The target was a HEPN domain-containing protein from Acinetobacter.

Target sequence: MLLERMEALEFLEFSKKLDTSNEADARSCISRAYYCAYHEVKNFVEEDLNIDIDKVKGGSHERVSKTLLSEKTQRLKGLGYKMLTFHSRRVMADYHLADECHQSDADEAITECEKILKILDECKSKN

Starting minibinder: NERLERRQARILRQMARVKAKYRRAVAALLRAIDALIAGEDEGVSEEIAAAQKRRARRSLRSVRRLLRRKMRLFRQAVRNWRKIQRVRRAQ

Predicted structure:
Amino acid sequence: MLLERMEALEFLEFSKKLDTSNEADARSCISRAYYCAYHEVKNFVEEDLNIDIDKVKGGSHERVSKTLLSEKTQRLKGLGYKMLTFHSRRVMADYHLADECHQSDADEAITECEKILKILDECKSKN
Amino acid sequence: NERLERRQARILRQMARVKAKYRRAVAALLRAIDALIAGEDEGVSEEIAAAQKRRARRSLRSVRRLLRRKMRLFRQAVRNWRKIQRVRRAQ
Repeated sequence: MLLERMEALEFLEFSKKLDTSNEADARSCISRAYYCAYHEVKNFVEEDLNIDIDKVKGGSHERVSKTLLSEKTQRLKGLGYKMLTFHSRRVMADYHLADECHQSDADEAITECEKILKILDECKSKN
Repeated sequence: NERLERRQARILRQMARVKAKYRRAVAALLRAIDALIAGEDEGVSEEIAAAQKRRARRSLRSVRRLLRRKMRLFRQAVRNWRKIQRVRRAQ
């Protein structure tokens, strides 16, 4: 029987260790913070909401946000909106190399990841 | 070619302006989302909840519009840069 070899929270801890005054580190920070949030949210949707996102059309990232936006509660819809905008930040960090990326962008990504994790904890506690 | 290089500078300045607007629009959307969540926790009236939903939808539309503009400008910058490189190789 195989368990996960790595927890998604380790991506966030790695992001916090990067020297984000360096642009490559700032872009990597945004990317890793996003994937922490993505895996935690995906696991929540699959395990806590018991929704099979593989049945939703679209790319893997789009499936997660789309599923949450279809939920009735504002907290889950809000989480979907947060994932939608965070994914856009990651795409820009990873692929838009002619665009500037600053340390403040990396700081914002870490903060957003932590807010998302807090929302997830609150959802799990209330159930 | 001087004309192409002036165009590149112009596109990059437009990208910077749109990027600033995009960042502000995302911040506004995130604040609207936070208000939605807080309103749900506080049990606000249906009227207040509806207003909060309308604000979030308006903010999302603004974010999507600005992202499309940013993407168009990025593609223009790449295309024009390729023209600059072709001229440089011909010289």

All structures and outcomes here were computed predictions, and none was checked by experiment.

The first trial made the binder swaps Val26→Lys + Glu40→Val + Lys70→Gly. Val26 had grazed target Thr85, Glu40 had hydrogen-bonded to the backbone of target Gln74 and Arg75, and Lys70 had lain against target Met92 while pairing with Asp99. Predicted binding was far weaker. No reliable pose emerged; losing polar anchors on both helices may have mattered, but no swap could be singled out.

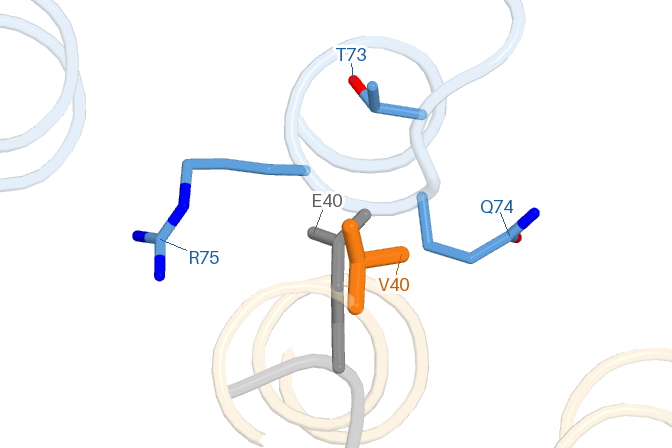
Glu40→Val overlaid on the earlier pose near target Gln74 and Arg75, with the old side chain gray, the new orange and target residues blue. These views use one predicted model apiece and draw its polar contacts as dashes; the text goes by what most predictions agree on, which may be fewer bonds.

Trial 2, Tyr22→Phe, removed the hydroxyl from a first-helix ring resting on target Met92. It scored below the starting design. The binder could not be placed with confidence, so the reason stayed unclear.

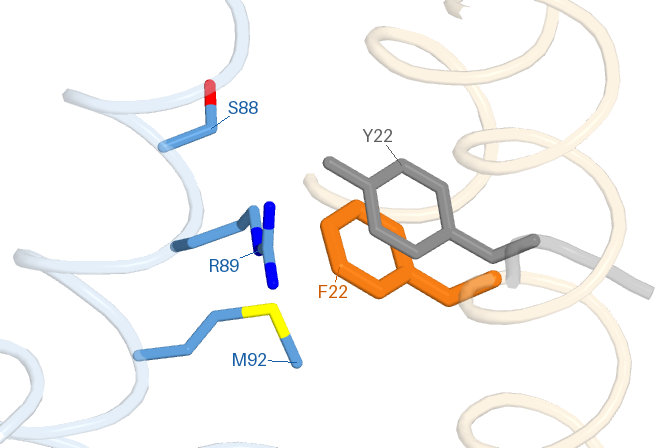
Tyr22→Phe beside target Ser88, Arg89 and Met92.

In trial 3, Ile37→Glu replaced a first-helix residue packed against target Arg75. The predicted effect was negative. Again there was no dependable pose, though a carboxylate may have been costly where a hydrophobic side chain had fitted.

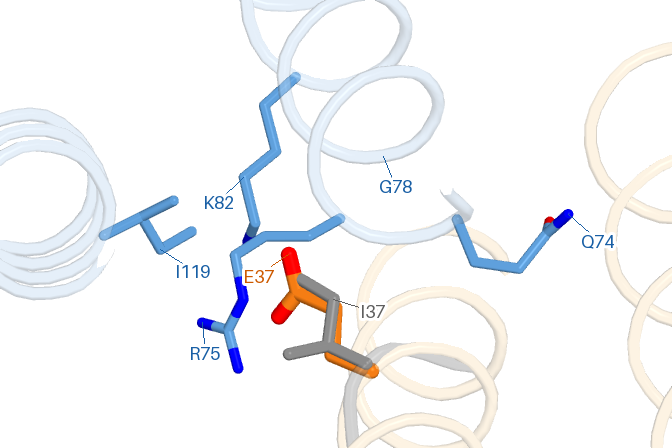
Ile37→Glu overlaid on the earlier pose near target Arg75, Gly78 and Lys82.

Trial 4 tested Lys19→Leu in the first helix, where lysine had formed a salt bridge with target Asp99 and a hydrogen bond to the Glu100 backbone. Predicted binding was much stronger, and this variant became the incumbent, the base for further swaps. Leu19 packed against Asp99, binder Arg23 took over the backbone bond, and binder Lys70 gained a hydrogen bond to target His96. The leucine may have let these basic side chains settle more favorably.

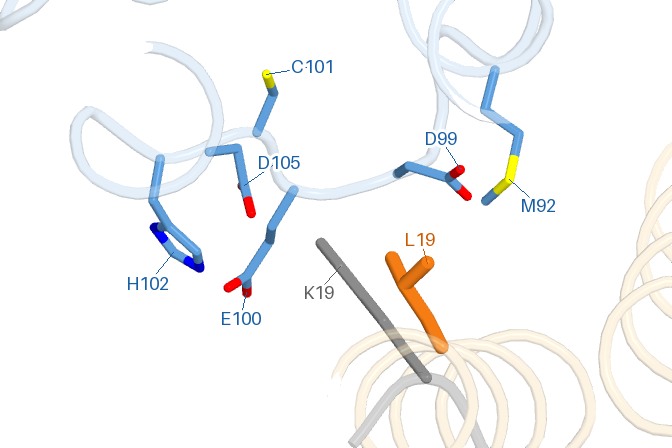
Lys19→Leu with target Asp99, Glu100 and His102.

Tyr22→Asn, in trial 5, put a short polar group in place of the ring on target Met92. It was predicted to be severely damaging. Asn22 made no lasting contact and, despite small gains elsewhere, binder Phe74 left target His96. Asparagine was probably too short and polar to cover the methionine.

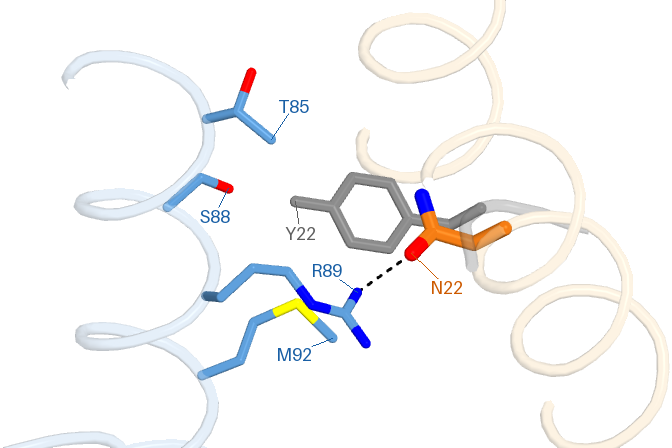
Tyr22→Asn near target Arg89 and Met92.

Trial 6, Glu40→Gln, neutralized a first-helix residue that touched target Thr73 and Gln74 and bonded to the backbone of Gln74 and Arg75. The variant scored above the incumbent and replaced it. Glutamine kept those hydrogen bonds and leaned on Arg75, suggesting that the charge was dispensable. Other contacts shifted both ways: binder Leu29 reached target Thr85, for example, while binder Asp41 lost target Lys126.

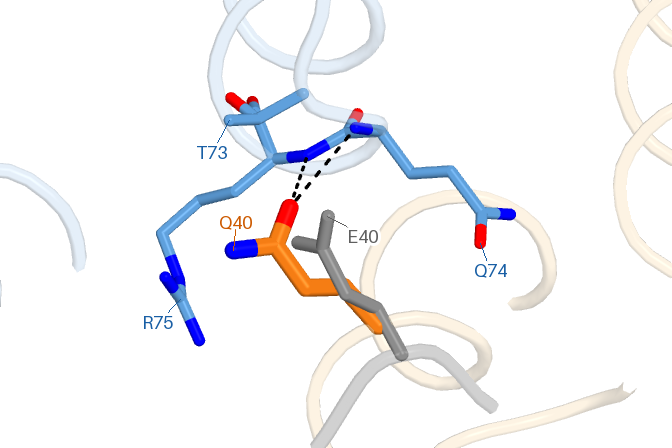
Glu40→Gln with target Thr73, Gln74 and Arg75.

Trial 7 combined Gln40→Glu + Lys53→Glu + Ala56→Val. Gln40 had held the target backbone at Gln74 and Arg75; on the second helix, Lys53 had only skimmed target Lys72, Gln74 and Lys77, and Ala56 had touched target Tyr81. The set was predicted to be advantageous and was carried forward. Glu40 formed a salt bridge with target Arg75, Glu53 paired with target Lys77 and hydrogen-bonded to Tyr81, and Val56 stayed on that ring, to which binder Arg57 also bonded. Reversing the charge near Lys77 plausibly helped, although the trial did not isolate it.

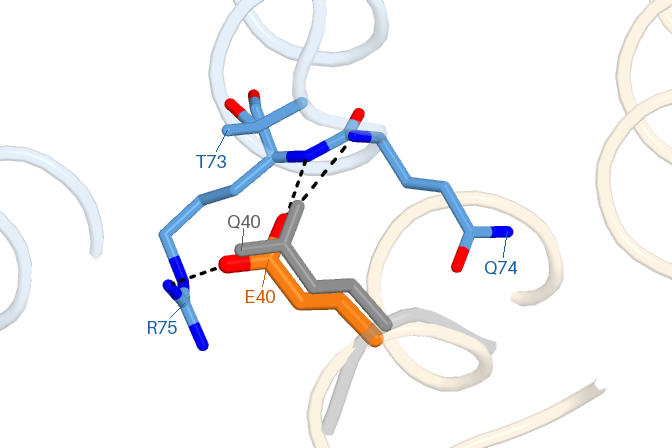
Gln40→Glu with target Thr73, Gln74 and Arg75.

In trial 8, Leu30→Gln altered a first-helix residue lying against target Glu108 and Glu112. By the model, the variant was less likely to bind. Gln30 hydrogen-bonded to target Lys82 instead, apparently a poor exchange for leucine's packing along the glutamates.

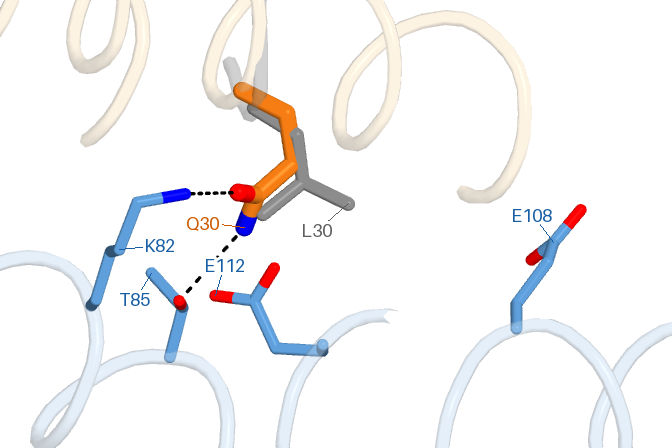
Leu30→Gln among target Lys82, Glu108 and Glu112.

Trial 9 changed the second helix with Leu60→Glu + Leu67→Phe + Met71→Val. Leu60 had sat on target Tyr81 and Leu84, Leu67 on target Met92, and Met71 had brushed target His96. Predicted binding weakened. Glu60 kept the same neighbors, Phe67 added target Ser88 and Val91, and Val71 remained marginal. A charge on the hydrophobic patch may have outweighed the extra packing, but the swaps were not separated.

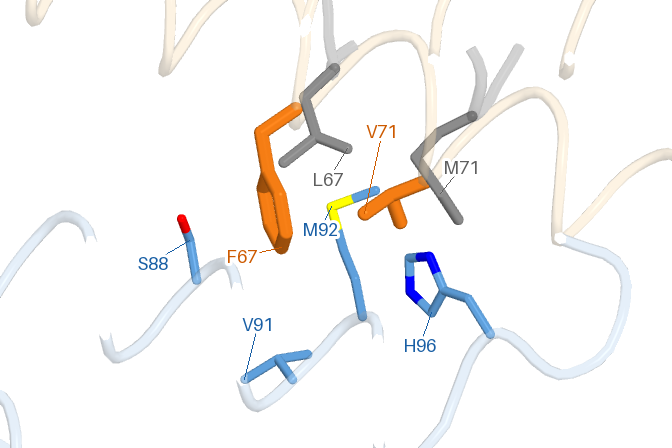
Leu67→Phe + Met71→Val near target Val91, Met92 and His96.

Glu53→Ile, in trial 10, removed the carboxylate that engaged target Lys77 and Tyr81. The swap was predicted to be tolerated, and the incumbent stayed. Ile53 simply packed against Lys77, so nonpolar contact could evidently stand in for the salt bridge and hydrogen bond.

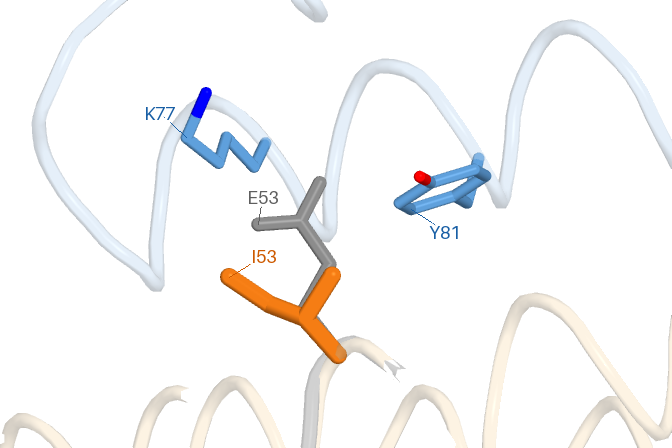
Glu53→Ile beside target Lys77 and Tyr81.

Trial 11 tried Tyr22→Met, the tyrosine by then touching target Arg89 as well as Met92. It scored about level with the incumbent and was not kept. Met22 still covered Met92, which suggested that reaching this residue mattered more than having a ring or hydroxyl. The contacts did not explain why phenylalanine had fared worse.

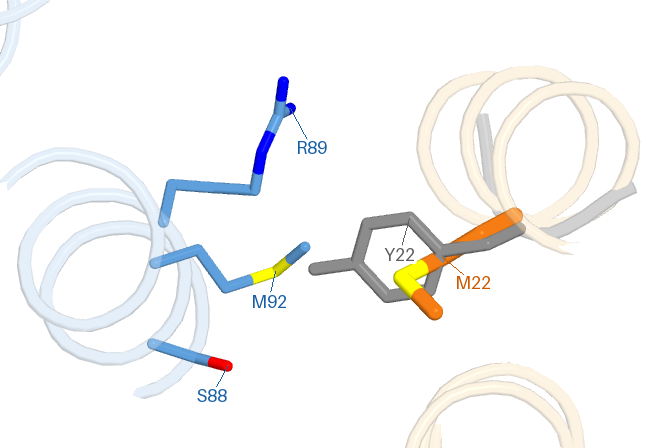
Tyr22→Met beside target Ser88, Arg89 and Met92.

Trial 12 made Arg23→Met + Ile33→Met + Leu36→Phe along the first helix. Arg23 had paired with target Asp105, bonded to the Glu100 backbone and touched His102; Ile33 had covered target Gly78, Tyr81 and Lys82; Leu36 had met target Gln74 and Tyr81. Together they were predicted to be damaging. Met23 scarcely reached Asp105, Met33 traded Gly78 for target Thr85, and Phe36 spread onto target Lys77 and Gly78. Loss of the arginine's polar network was a plausible cause, though either of the other swaps could have contributed.

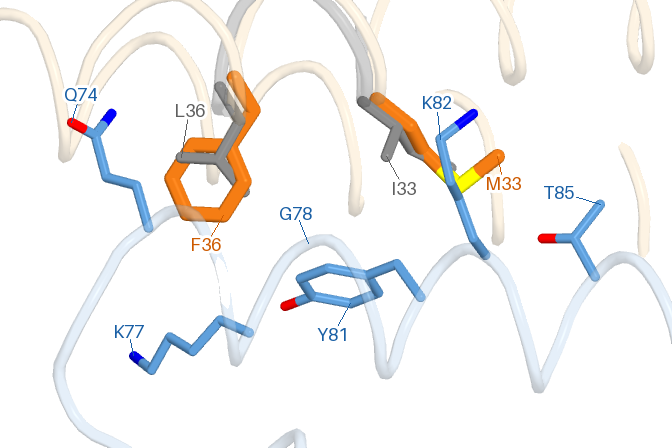
Leu36→Phe + Ile33→Met against target Gln74, Gly78, Tyr81 and Lys82.

In trial 13, Asp41→Tyr replaced the first-helix acid bridging target Arg75 and Lys126. Predicted binding was essentially unchanged, and Asp41 was retained. The tyrosine lay against Arg75 and hydrogen-bonded to target Glu122, perhaps making up for the lost salt bridges.

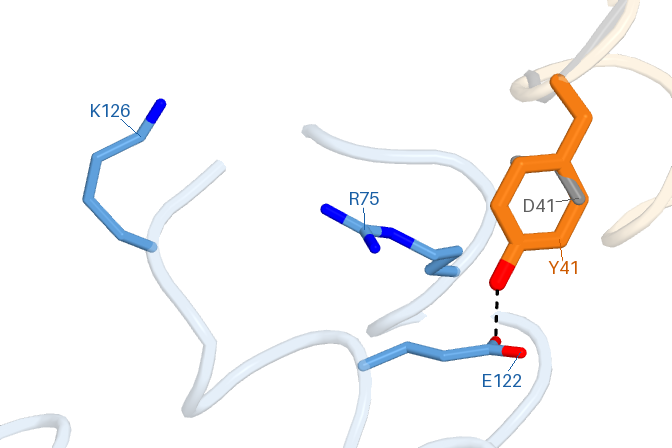
Asp41→Tyr with target Arg75, Glu122 and Lys126.

Trial 14 brought Glu40→Thr + Glu53→Gln + Leu67→Val, at positions that had engaged target Gln74 and Arg75, Lys77 and Tyr81, and Met92, respectively. The variant scored below the incumbent. Thr40 kept only packing on Arg75, Gln53 turned toward Gln74, and Val67 hardly reached Met92. Several modest losses may have added up.

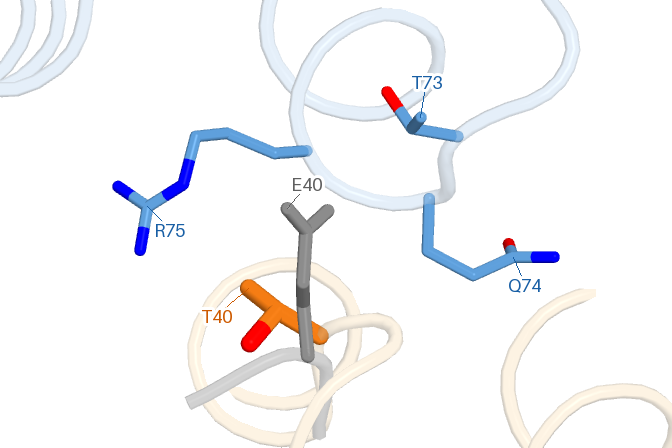
Glu40→Thr with target Thr73, Gln74 and Arg75.

Leu30→His, in trial 15, revisited the leucine on target Glu108 and Glu112. Its predicted effect was negative. His30 hydrogen-bonded to target Arg89, while binder Tyr22 lost that residue and binder Leu19 lost target Asp99. As with glutamine, a new hydrogen bond seemed not to repay the lost packing.

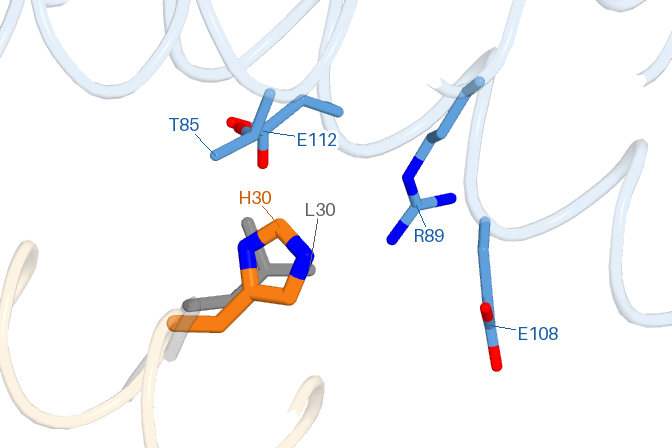
Leu30→His among target Arg89, Glu108 and Glu112.

Trial 16, Arg57→Met, changed a second-helix residue that both lay against and hydrogen-bonded to target Tyr81. The predicted effect was neutral, leaving the incumbent in place. Methionine preserved the packing alone, so the hydrogen bond probably contributed little.

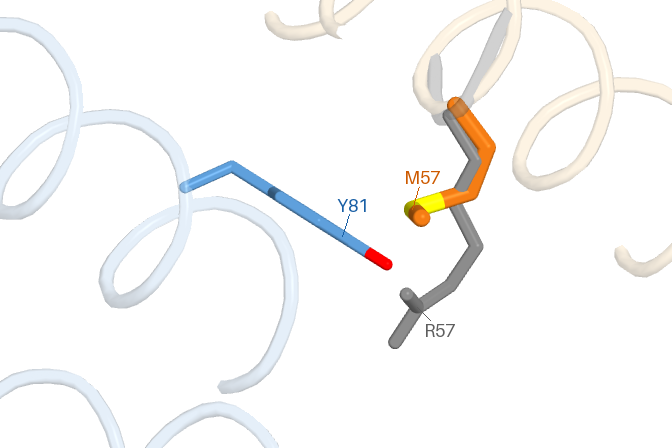
Arg57→Met beside target Tyr81.

In trial 17, Gln52→His replaced a second-helix hydrogen-bond partner of target Gln74. By the model, the variant was about as likely to bind, and it was not adopted. His52 found no stable partner and binder Leu36 lost its backbone bond to Gln74, implying that both bonds were peripheral.

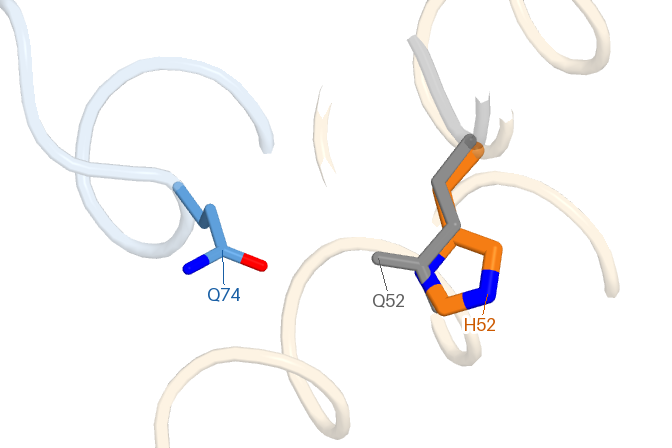
Gln52→His near target Gln74.

Trial 18, Glu40→Ser, shortened the side chain that bonded to the target backbone at Gln74 and Arg75 and paired with that arginine. This was predicted to be tolerated, though Glu40 stayed. Serine touched both residues without those polar bonds, so they appeared unnecessary in this background.

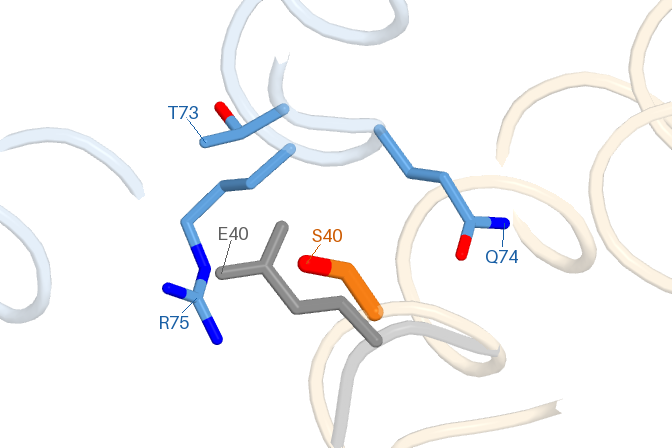
Glu40→Ser with target Thr73, Gln74 and Arg75.

Trial 19 combined Leu29→Phe + Val56→Ile + Leu60→Phe. Leu29 had rested on target Thr85, Val56 on target Tyr81, and Leu60 on target Tyr81 and Leu84. The variant scored far below the incumbent. Phe29 extended onto Tyr81, Ile56 stayed there, and Phe60 kept only Leu84; farther away, binder Arg23 lost target His102. The added bulk may have crowded Tyr81 and shifted the helices, with no single swap demonstrably responsible.

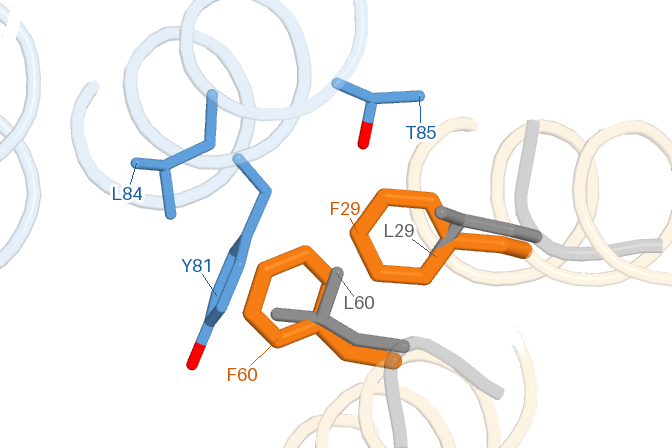
Leu60→Phe + Leu29→Phe around target Tyr81, Leu84 and Thr85.

The best design overall was that of trial 7, with predicted binding far stronger than the start's. It carried Lys19→Leu + Lys53→Glu + Ala56→Val, position 40 having returned to glutamate.

Final sequence: NERLERRQARILRQMARVLAKYRRAVAALLRAIDALIAGEDEGVSEEIAAAQERRVRRSLRSVRRLLRRKMRLFRQAVRNWRKIQRVRRAQ

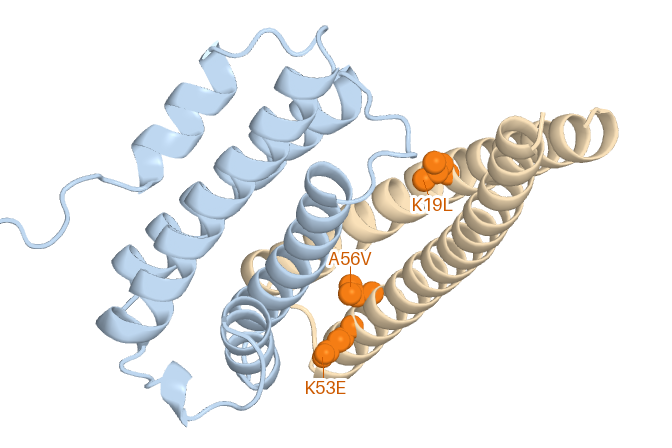
The final complex, with the target pale blue, the binder pale orange and side chains that differ from the start as orange spheres.

The predictions favored a binder whose helices laid mostly medium-sized hydrophobic side chains on the target, even over charged residues. The clearest cases were leucine at binder position 19, against target Asp99, and at 30, against target Glu108 and Glu112. Tyrosine or methionine at 22 suited target Met92, and isoleucine at 37 suited target Arg75. Combined swaps pointed, less firmly, to aliphatic residues at 29, 33, 36, 56 and 60 around target Tyr81 and Thr85, and to arginine at 23 for target Asp105 and the Glu100 backbone. Binder Asp34 and Lys70 supplied salt bridges that were never tested alone.

The edge near target Gln74, Arg75 and Lys77 was more permissive, accepting glutamine, glutamate or serine at binder position 40, aspartate or tyrosine at 41, and glutamate or isoleucine at 53. The predictions disfavored polar replacements at 30, glutamate at 37, asparagine or phenylalanine at 22, and enlarging several side chains at once around target Tyr81.